User: What surface does this nanobody cover on its target, a PqqD family protein from a Verrucomicrobiota bacterium?

Advisor: It covers an exposed strand edge and the neighboring helices, where hydrophobic side chains lie among polar and acidic ones. All structures and binding effects here are computed, and none has been measured.

User: The target sequence is: MTMDSIVVAGNDQVTTDLDGETIGLQMANGIYFNLNPVGTSVWKLIQEPRKVRRIYEELINEYTVQPEVCERDLLALLQQLAEAQLVIVES

The starting binder is: QVQLQESGGGLVQAGGSLRLSCAASGSISSADSMGWYRQAPGKQREFVAISYDGGTDYAGSVKGRFTISRDNAKNTVYLQMNSLEPEDTAVYYCNVSLTGISYWGQGTQVTVSA

Predicted complex (target, then binder):
């Protein structure tokens, strides 16, 4: 997973918004998950294929966060979502 | 994929003990925190205990009676519940938290009879 990777949400979950967070159910394993407000912003951006660098640019404009922290946390989140099969990495 | 395996619930008399466990496996390399919540009939889900880097925290109602512990090598969290009271009756949910996302177990029933 790099800043030049292209990511998109997978197709095996159902989600809903609640108070700026996301509640989801992954269908294959029946597990519930929750995305916090920053994770929800990322999730909304990847409903279509998106380069990680573009996601980062949106987050740094939306939130008051140090660039190095934002990059590290974004890559960690996306890597976890890909490993959980909630995200597809296209390149 | 993420899998959470909860166990250890059941029926116990007041004053008794139970030990809950929750093993996180699959695509979780390490969790930032692991913890327990509970929901009694007709009530909102409430915090019970959490284990994170730097320590543990407990709800006031369980402090001194419940002990959380964590085996990071197994990605497993435990809740030792002693001196159980009927008011501890609830479904207990495991929560595993990482950056930006958390996962919930399906819950395990704990019933404490008078």
């Amino acid at each position: 997973m790099t800043m030049d990777s292209i990511v998109v949400a997978g197709n095996d979950q159902v989600t809903t918004d609640l108070d700026g967070e996301t509640i989801g159910l992954q269908m294959a394993n029946g597990i519930y998950f929750n995305l916090n407000p920053v994770g929800t912003s990322v999730w909304k951006l990847i409903q279509e294929p998106r380069k990680v660098r573009r996601i980062y640019e949106e987050l740094i404009n939306e939130y008051t966060v140090q660039p190095e922290v934002c990059e590290r946390d974004l890559l960690a989140l996306l890597q976890q979502l890909a490993e959980a099969q909630l995200v597809i990495v296209e390149s | 994929q993420v899998q959470l395996q909860e166990s250890g619930g059941g029926l116990v008399q007041a004053g008794g003990s139970l030990r809950l466990s929750c093993a996180a496996s699959g695509s979780i390399s390490s969790a930032d925190s692991m913890g327990w919540y509970r929901q009694a009939p007709g009530k909102q889900r409430e915090f019970v205990a959490i284990s994170y880097d730097g320590g543990t925290d407990y709800a006031g109602s369980v402090k001194g009676r419940f002990t959380i512990s964590r085996d990071n090598a197994k990605n497993t969290v435990y809740l030792q519940m002693n001196s159980l009271e009927p008011e501890d009756t609830a479904v207990y949910y495991c929560n595993v938290s990482l950056t930006g996302i958390s996962y919930w177990g399906q819950g395990t029933q704990v019933t404490v009879s008078a």

Numbering sequentially along each chain, how do they meet?

Advisor: The binder's CDR3 loop and Trp104 form backbone hydrogen bonds with the target's Tyr32, Asn34 and Asn36. In CDR1, binder Ser27 reaches target Gln80 and Glu83.

User: What if the binder has tyrosine in place of Ser27, arginine in place of Ile28, glycine in place of Ser102 and glutamate in place of Tyr103?

Advisor: This variant is expected to bind far more weakly, with no reliable pose. Losing the Tyr103 ring, which covers the target's Ile31 and Phe33, may contribute.

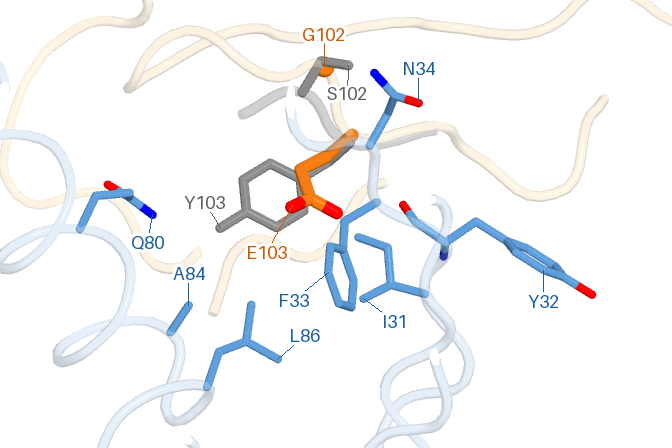
Glu103 and Gly102, overlaid on the earlier pose near Phe33 and Asn34, with old side chains gray, new ones orange and target residues blue. Throughout, dashed lines are the polar contacts of just the one model drawn; only those that persist from model to model count as bonds in the text.

User: And aspartate in place of Ile28, tryptophan in place of Ser102 and glutamate in place of Tyr103?

Advisor: These are predicted to be very damaging, and the placement is uncertain. Glutamate again replaces a ring that lies on hydrophobic surface, a plausible mismatch.

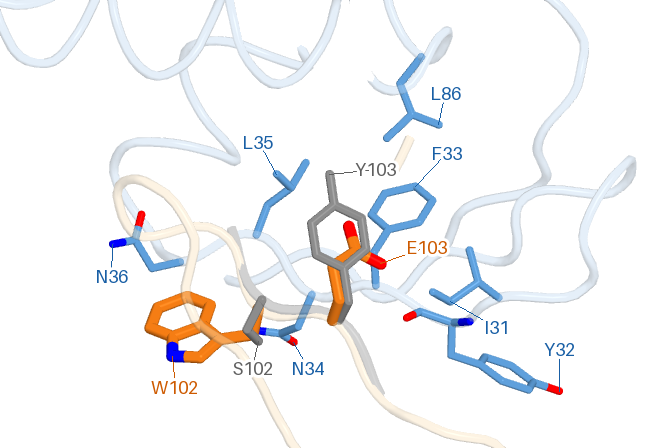
Trp102 and Glu103 overlaid near target Phe33 and Asn34.

User: What about alanine in place of Ser27, aspartate in place of Thr99, lysine in place of Gly100 and leucine in place of Ile101?

Advisor: They are expected to hurt badly, leaving no dependable pose. Thr99 rests against the target's Asp73, which could repel an aspartate.

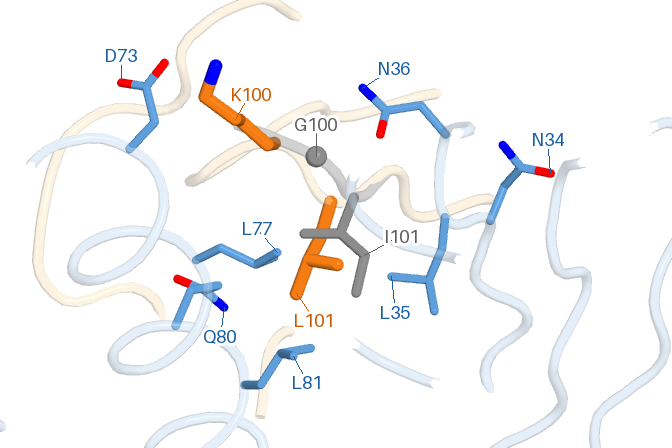
Leu101 and Lys100 overlaid near target Leu35 and Asn36.

User: Next, arginine in place of Thr99, histidine in place of Gly100 and valine in place of Ile101?

Advisor: The modelled interaction gets stronger, making this the best design so far. Arg99 adds a salt bridge to the target's Asp73. His100 keeps glycine's backbone bond to target Asn36, adds another hydrogen bond there and packs against Val38 and Leu77. Val101 trades target Phe33 for Leu81. The mutations come together, so none earns sole credit.

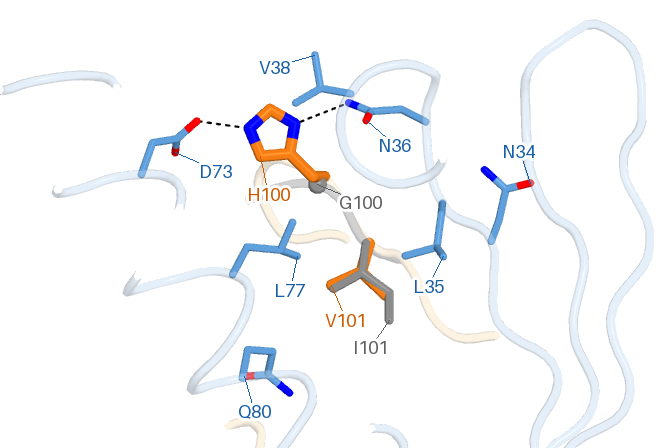
His100 and Val101 near target Asn36, Val38 and Leu77.

User: From there, phenylalanine in place of Val101, threonine in place of Ser102 and methionine in place of Tyr103?

Advisor: A much weaker binder is expected. Phe101 touches more of the target, but Met103 loses tyrosine's packing on target Phe33 and hydrogen bond to Gln80, which may outweigh that.

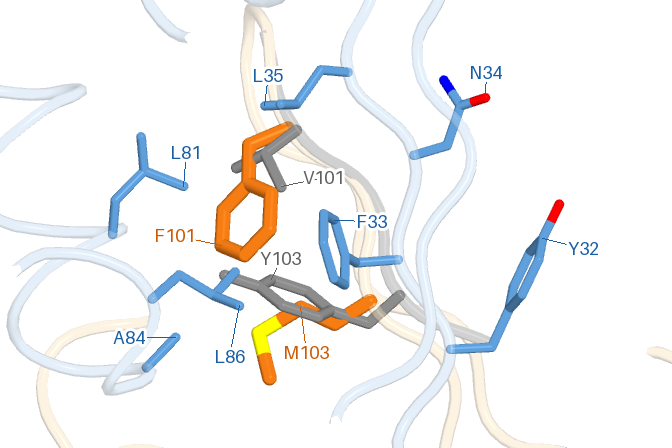
Phe101 and Met103 near target Phe33 and Leu35.

User: How about asparagine in place of Ser27, arginine in place of His100, glutamate in place of Val101 and threonine in place of Ser102?

Advisor: The predicted damage is severe, and no clear pose emerges. Val101 sits among the target's Leu35, Leu77 and Leu81, where burying a charge would probably be costly.

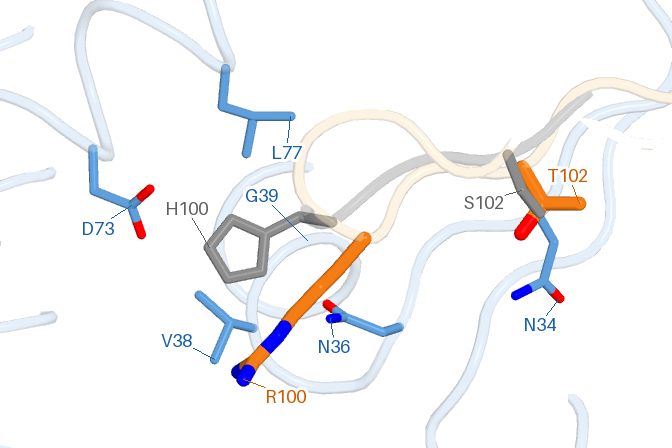
Arg100 and Thr102 overlaid near target Asn34 and Asn36.

User: Or aspartate in place of Ser27, leucine in place of Arg99, threonine in place of Ser102 and valine in place of Tyr103?

Advisor: This is expected to hurt greatly, with the pose unresolved. Leucine cannot form Arg99's salt bridge, and Asp27 might repel the target's Glu83.

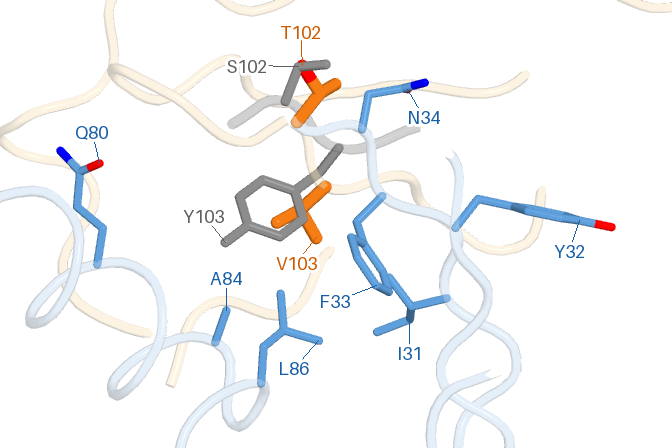
Val103 and Thr102 near target Phe33 and Asn34.

User: And valine in place of Ser27, aspartate in place of Arg99 and histidine in place of Tyr103?

Advisor: Modelled binding gets far weaker, without a trustworthy pose. Reversing the charge that faces the target's Asp73 is one likely cause.

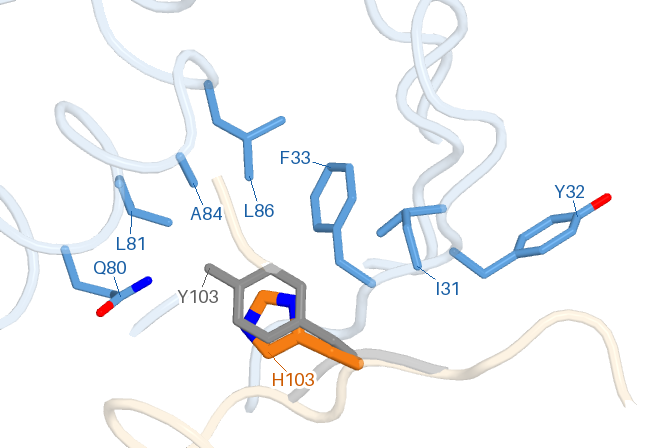
His103 overlaid near target Ile31 and Phe33.

User: What of tyrosine in place of Ser27, serine in place of Arg99, isoleucine in place of Val101 and glycine in place of Ser102?

Advisor: The variant is expected to be a weaker binder. Ser99 loses the salt bridge, and Tyr27 lacks serine's hydrogen bonds. Gly102 still bonds to the target's Asn34, since backbone pairing needs no side chain.

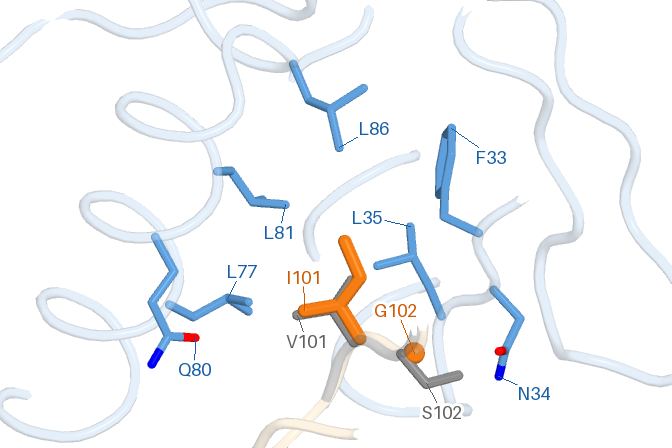
Ile101 and Gly102 near target Phe33, Asn34 and Leu35.

User: Now tyrosine in place of Ser27, glutamate in place of Tyr52, glycine in place of Ser97 and phenylalanine in place of Leu98?

Advisor: These are predicted to be advantageous, and become part of the best design so far. Here Tyr27 hydrogen-bonds to the target's Gln26 and Gln80 and packs against Glu83 and Ala84, so its effect seems to depend on context. Phe98 lies on target Gln80, as leucine did. Binder positions 52 and 97 make no lasting contact.

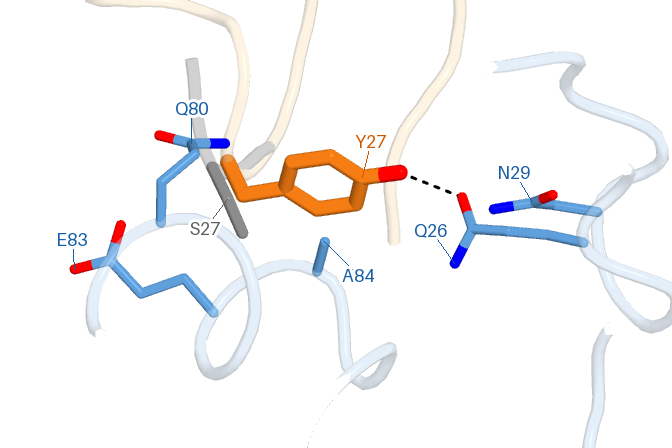
Tyr27 near target Gln26, Glu83 and Ala84.

User: On that design, tyrosine in place of Phe98, lysine in place of Arg99, tyrosine in place of His100 and glycine in place of Tyr103?

Advisor: They are expected to hurt heavily, and the pose is doubtful. Lysine preserves the charge, but Gly103 has nothing to cover the target's Ile31 and Phe33.

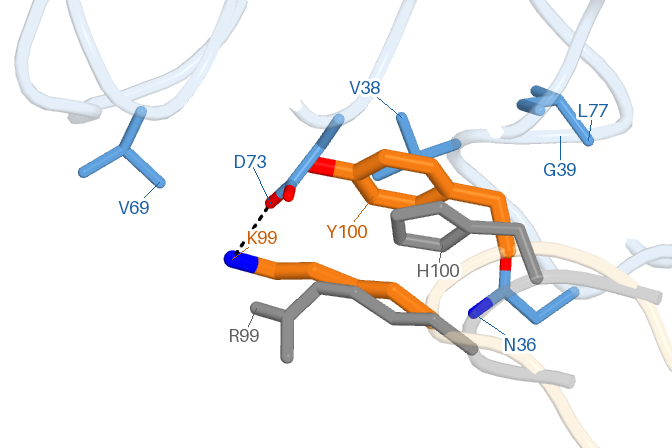
Tyr100 and Lys99 near target Asn36 and Asp73.

User: What about lysine in place of Tyr27, leucine in place of Phe98, tyrosine in place of Arg99 and phenylalanine in place of Tyr103?

Advisor: The modelled interaction weakens sharply. Phe103 retains the ring's packing, so likelier causes are Tyr99 losing the salt bridge and Lys27 losing tyrosine's hydrogen bonds.

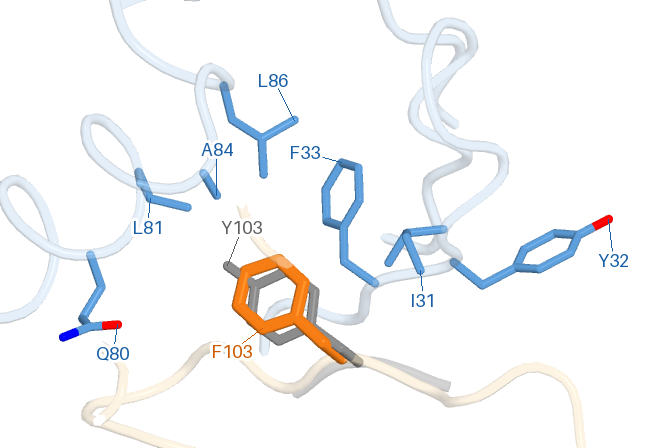
Phe103 near target Ile31, Phe33 and Leu86.

User: And valine in place of Ile28, asparagine in place of Phe98, serine in place of Arg99 and alanine in place of Val101?

Advisor: Far weaker binding is expected, with no settled pose. Serine removes the charge, and alanine may be too short to reach the target's leucines.

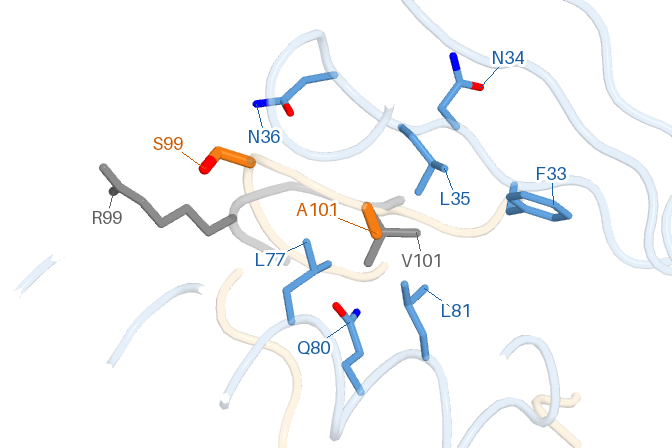
Ala101 and Ser99 near target Leu35 and Asn36.

User: Then serine in place of Tyr27, proline in place of Arg99, glycine in place of His100 and leucine in place of Val101?

Advisor: This is predicted to be highly damaging, and cannot be placed reliably. It removes the side chains that engage the target's Gln26, Asp73 and Val38.

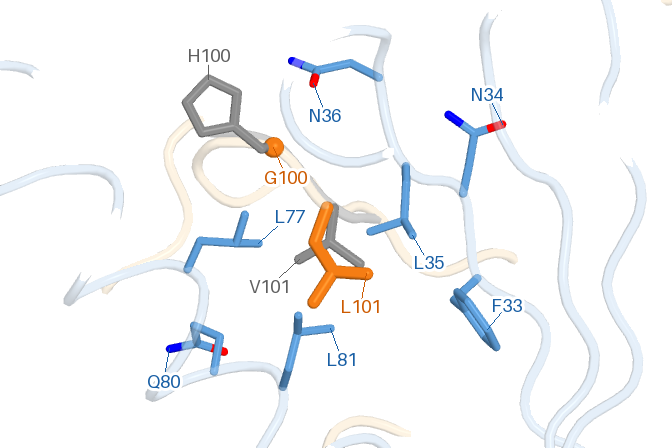
Leu101 and Gly100 overlaid near target Leu35 and Asn36.

User: Suppose Tyr27 stays, with threonine in place of Ser29, proline in place of Arg99, glycine in place of His100 and leucine in place of Val101?

Advisor: The variant is still expected to be much weaker. Leu101 packs broadly, but Pro99 only grazes the target's Leu77 and Gly100 keeps just its backbone bond. Extra hydrophobic contact apparently cannot compensate.

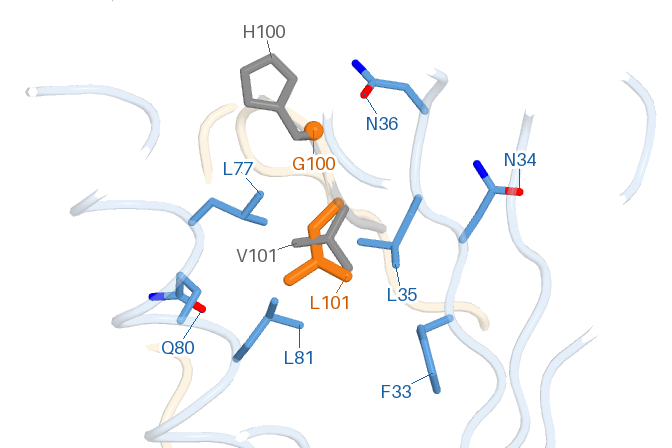
Leu101 and Gly100 near target Leu35, Asn36 and Leu77.

User: How about tryptophan in place of Tyr27, valine in place of Ile28, tyrosine in place of Phe98 and glutamate in place of His100?

Advisor: A large loss of binding is predicted. Glu100 keeps histidine's contacts, but Trp27 lacks tyrosine's hydrogen bonds. Binder Arg99 also loses its packing on target Asp73 and nears the like-charged Arg72.

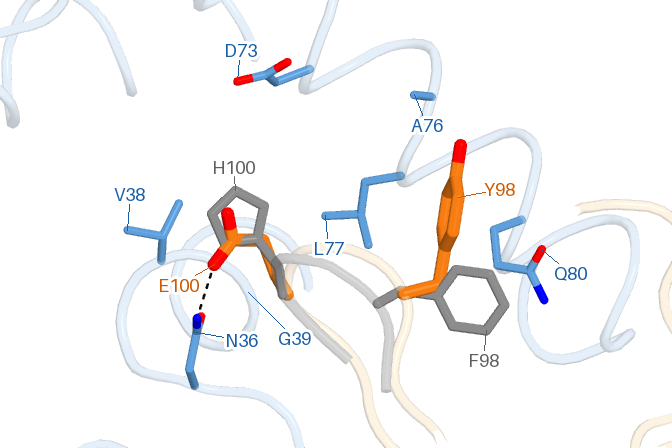
Glu100 and Tyr98 near target Asn36 and Gln80.

User: Or asparagine in place of Tyr27, phenylalanine in place of Ile28, tryptophan in place of Phe98 and threonine in place of Val101?

Advisor: These are expected to hurt substantially. Asn27 merely brushes the target's Glu83, while Thr101 gains a hydrogen bond to target Gln80 but leaves Leu77. Its hydroxyl may suit these greasy surroundings poorly.

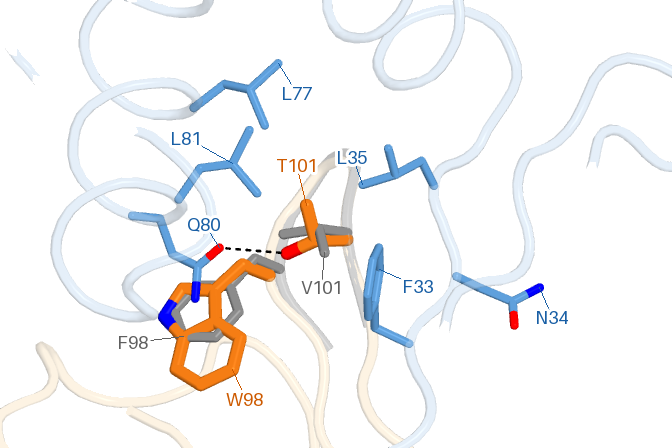
Thr101 and Trp98 near target Leu35 and Gln80.

User: And leucine in place of Ile28, threonine in place of Ser29, glycine in place of Ser30 and glycine in place of Asp53?

Advisor: They are expected to help, giving the best design so far. The contacts do not explain why: Leu28 skims the target's Ile31 instead of Gln80, and the others make no steady contact.

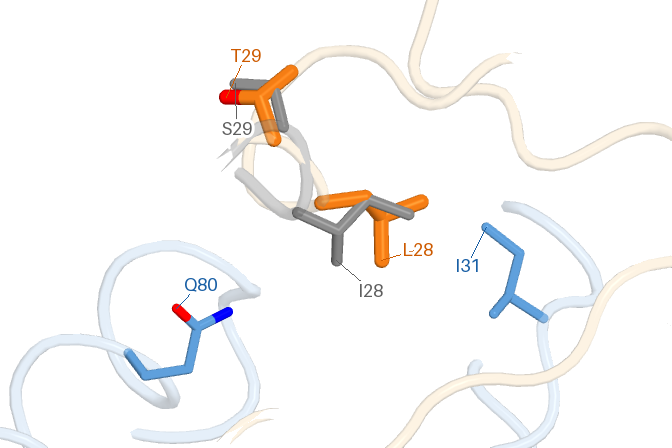
Leu28 and Thr29 with target Ile31 and Gln80.

User: From there, valine in place of Leu28, leucine in place of Phe98 and asparagine in place of Ser102?

Advisor: The modelled interaction gets much weaker. Val28 now packs on the target's Glu83, while binder Tyr27 loses its hydrogen bonds to target Gln26, Asn29 and Gln80, suggesting that CDR1 shifts. Asn102 keeps the backbone pairing.

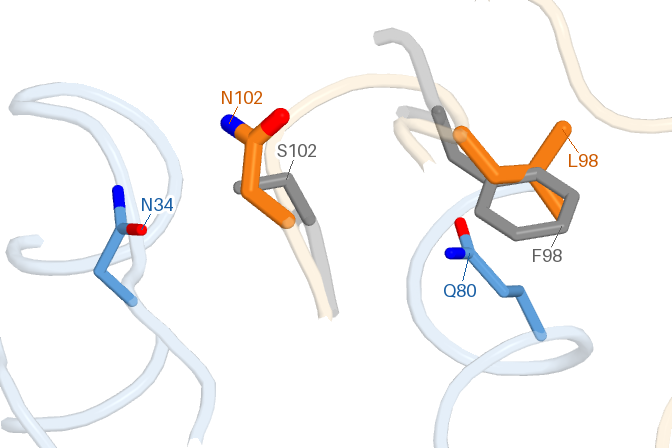
Asn102 and Leu98 near target Asn34 and Gln80.

User: Which design is best overall?

Advisor: The one that adds Leu28, Thr29, Gly30 and Gly53 to the earlier gains. It is predicted to bind far better than the start, with a confidently modelled interface.

Its sequence is: QVQLQESGGGLVQAGGSLRLSCAASGYLTGADSMGWYRQAPGKQREFVAISEGGGTDYAGSVKGRFTISRDNAKNTVYLQMNSLEPEDTAVYYCNVGFRHVSYWGQGTQVTVSA

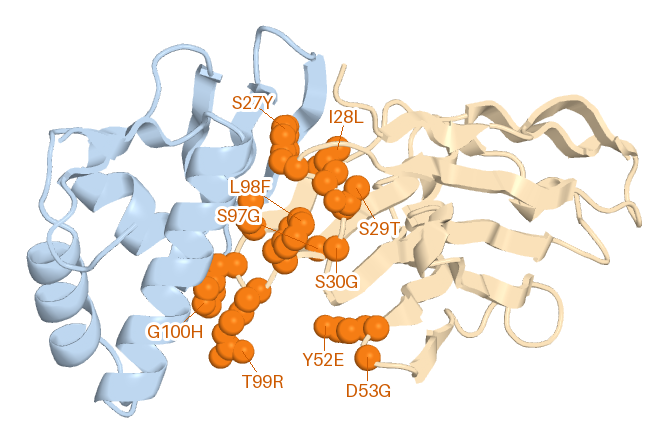
The final complex, target pale blue and binder pale orange, with changed side chains as orange spheres.

User: What does this target want from a binder?

Advisor: The predictions favor backbone pairing from binder positions 100, 102 and 104 to the target's Asn36, Asn34 and Tyr32. Around that, they favor arginine at 99 for target Asp73, histidine at 100 against Asn36 and Val38, and a compact hydrophobic residue at 101 among the leucines. Aromatic rings suit 98 against target Gln80 and 103 over Ile31 and Phe33, while tyrosine at 27 supplies both packing and hydrogen bonds.

They disfavor acids at 99, polar side chains at 101, losing the ring at 103 and disturbing Tyr27's hydrogen bonds. Because the mutations always come in groups, each preference remains an inference.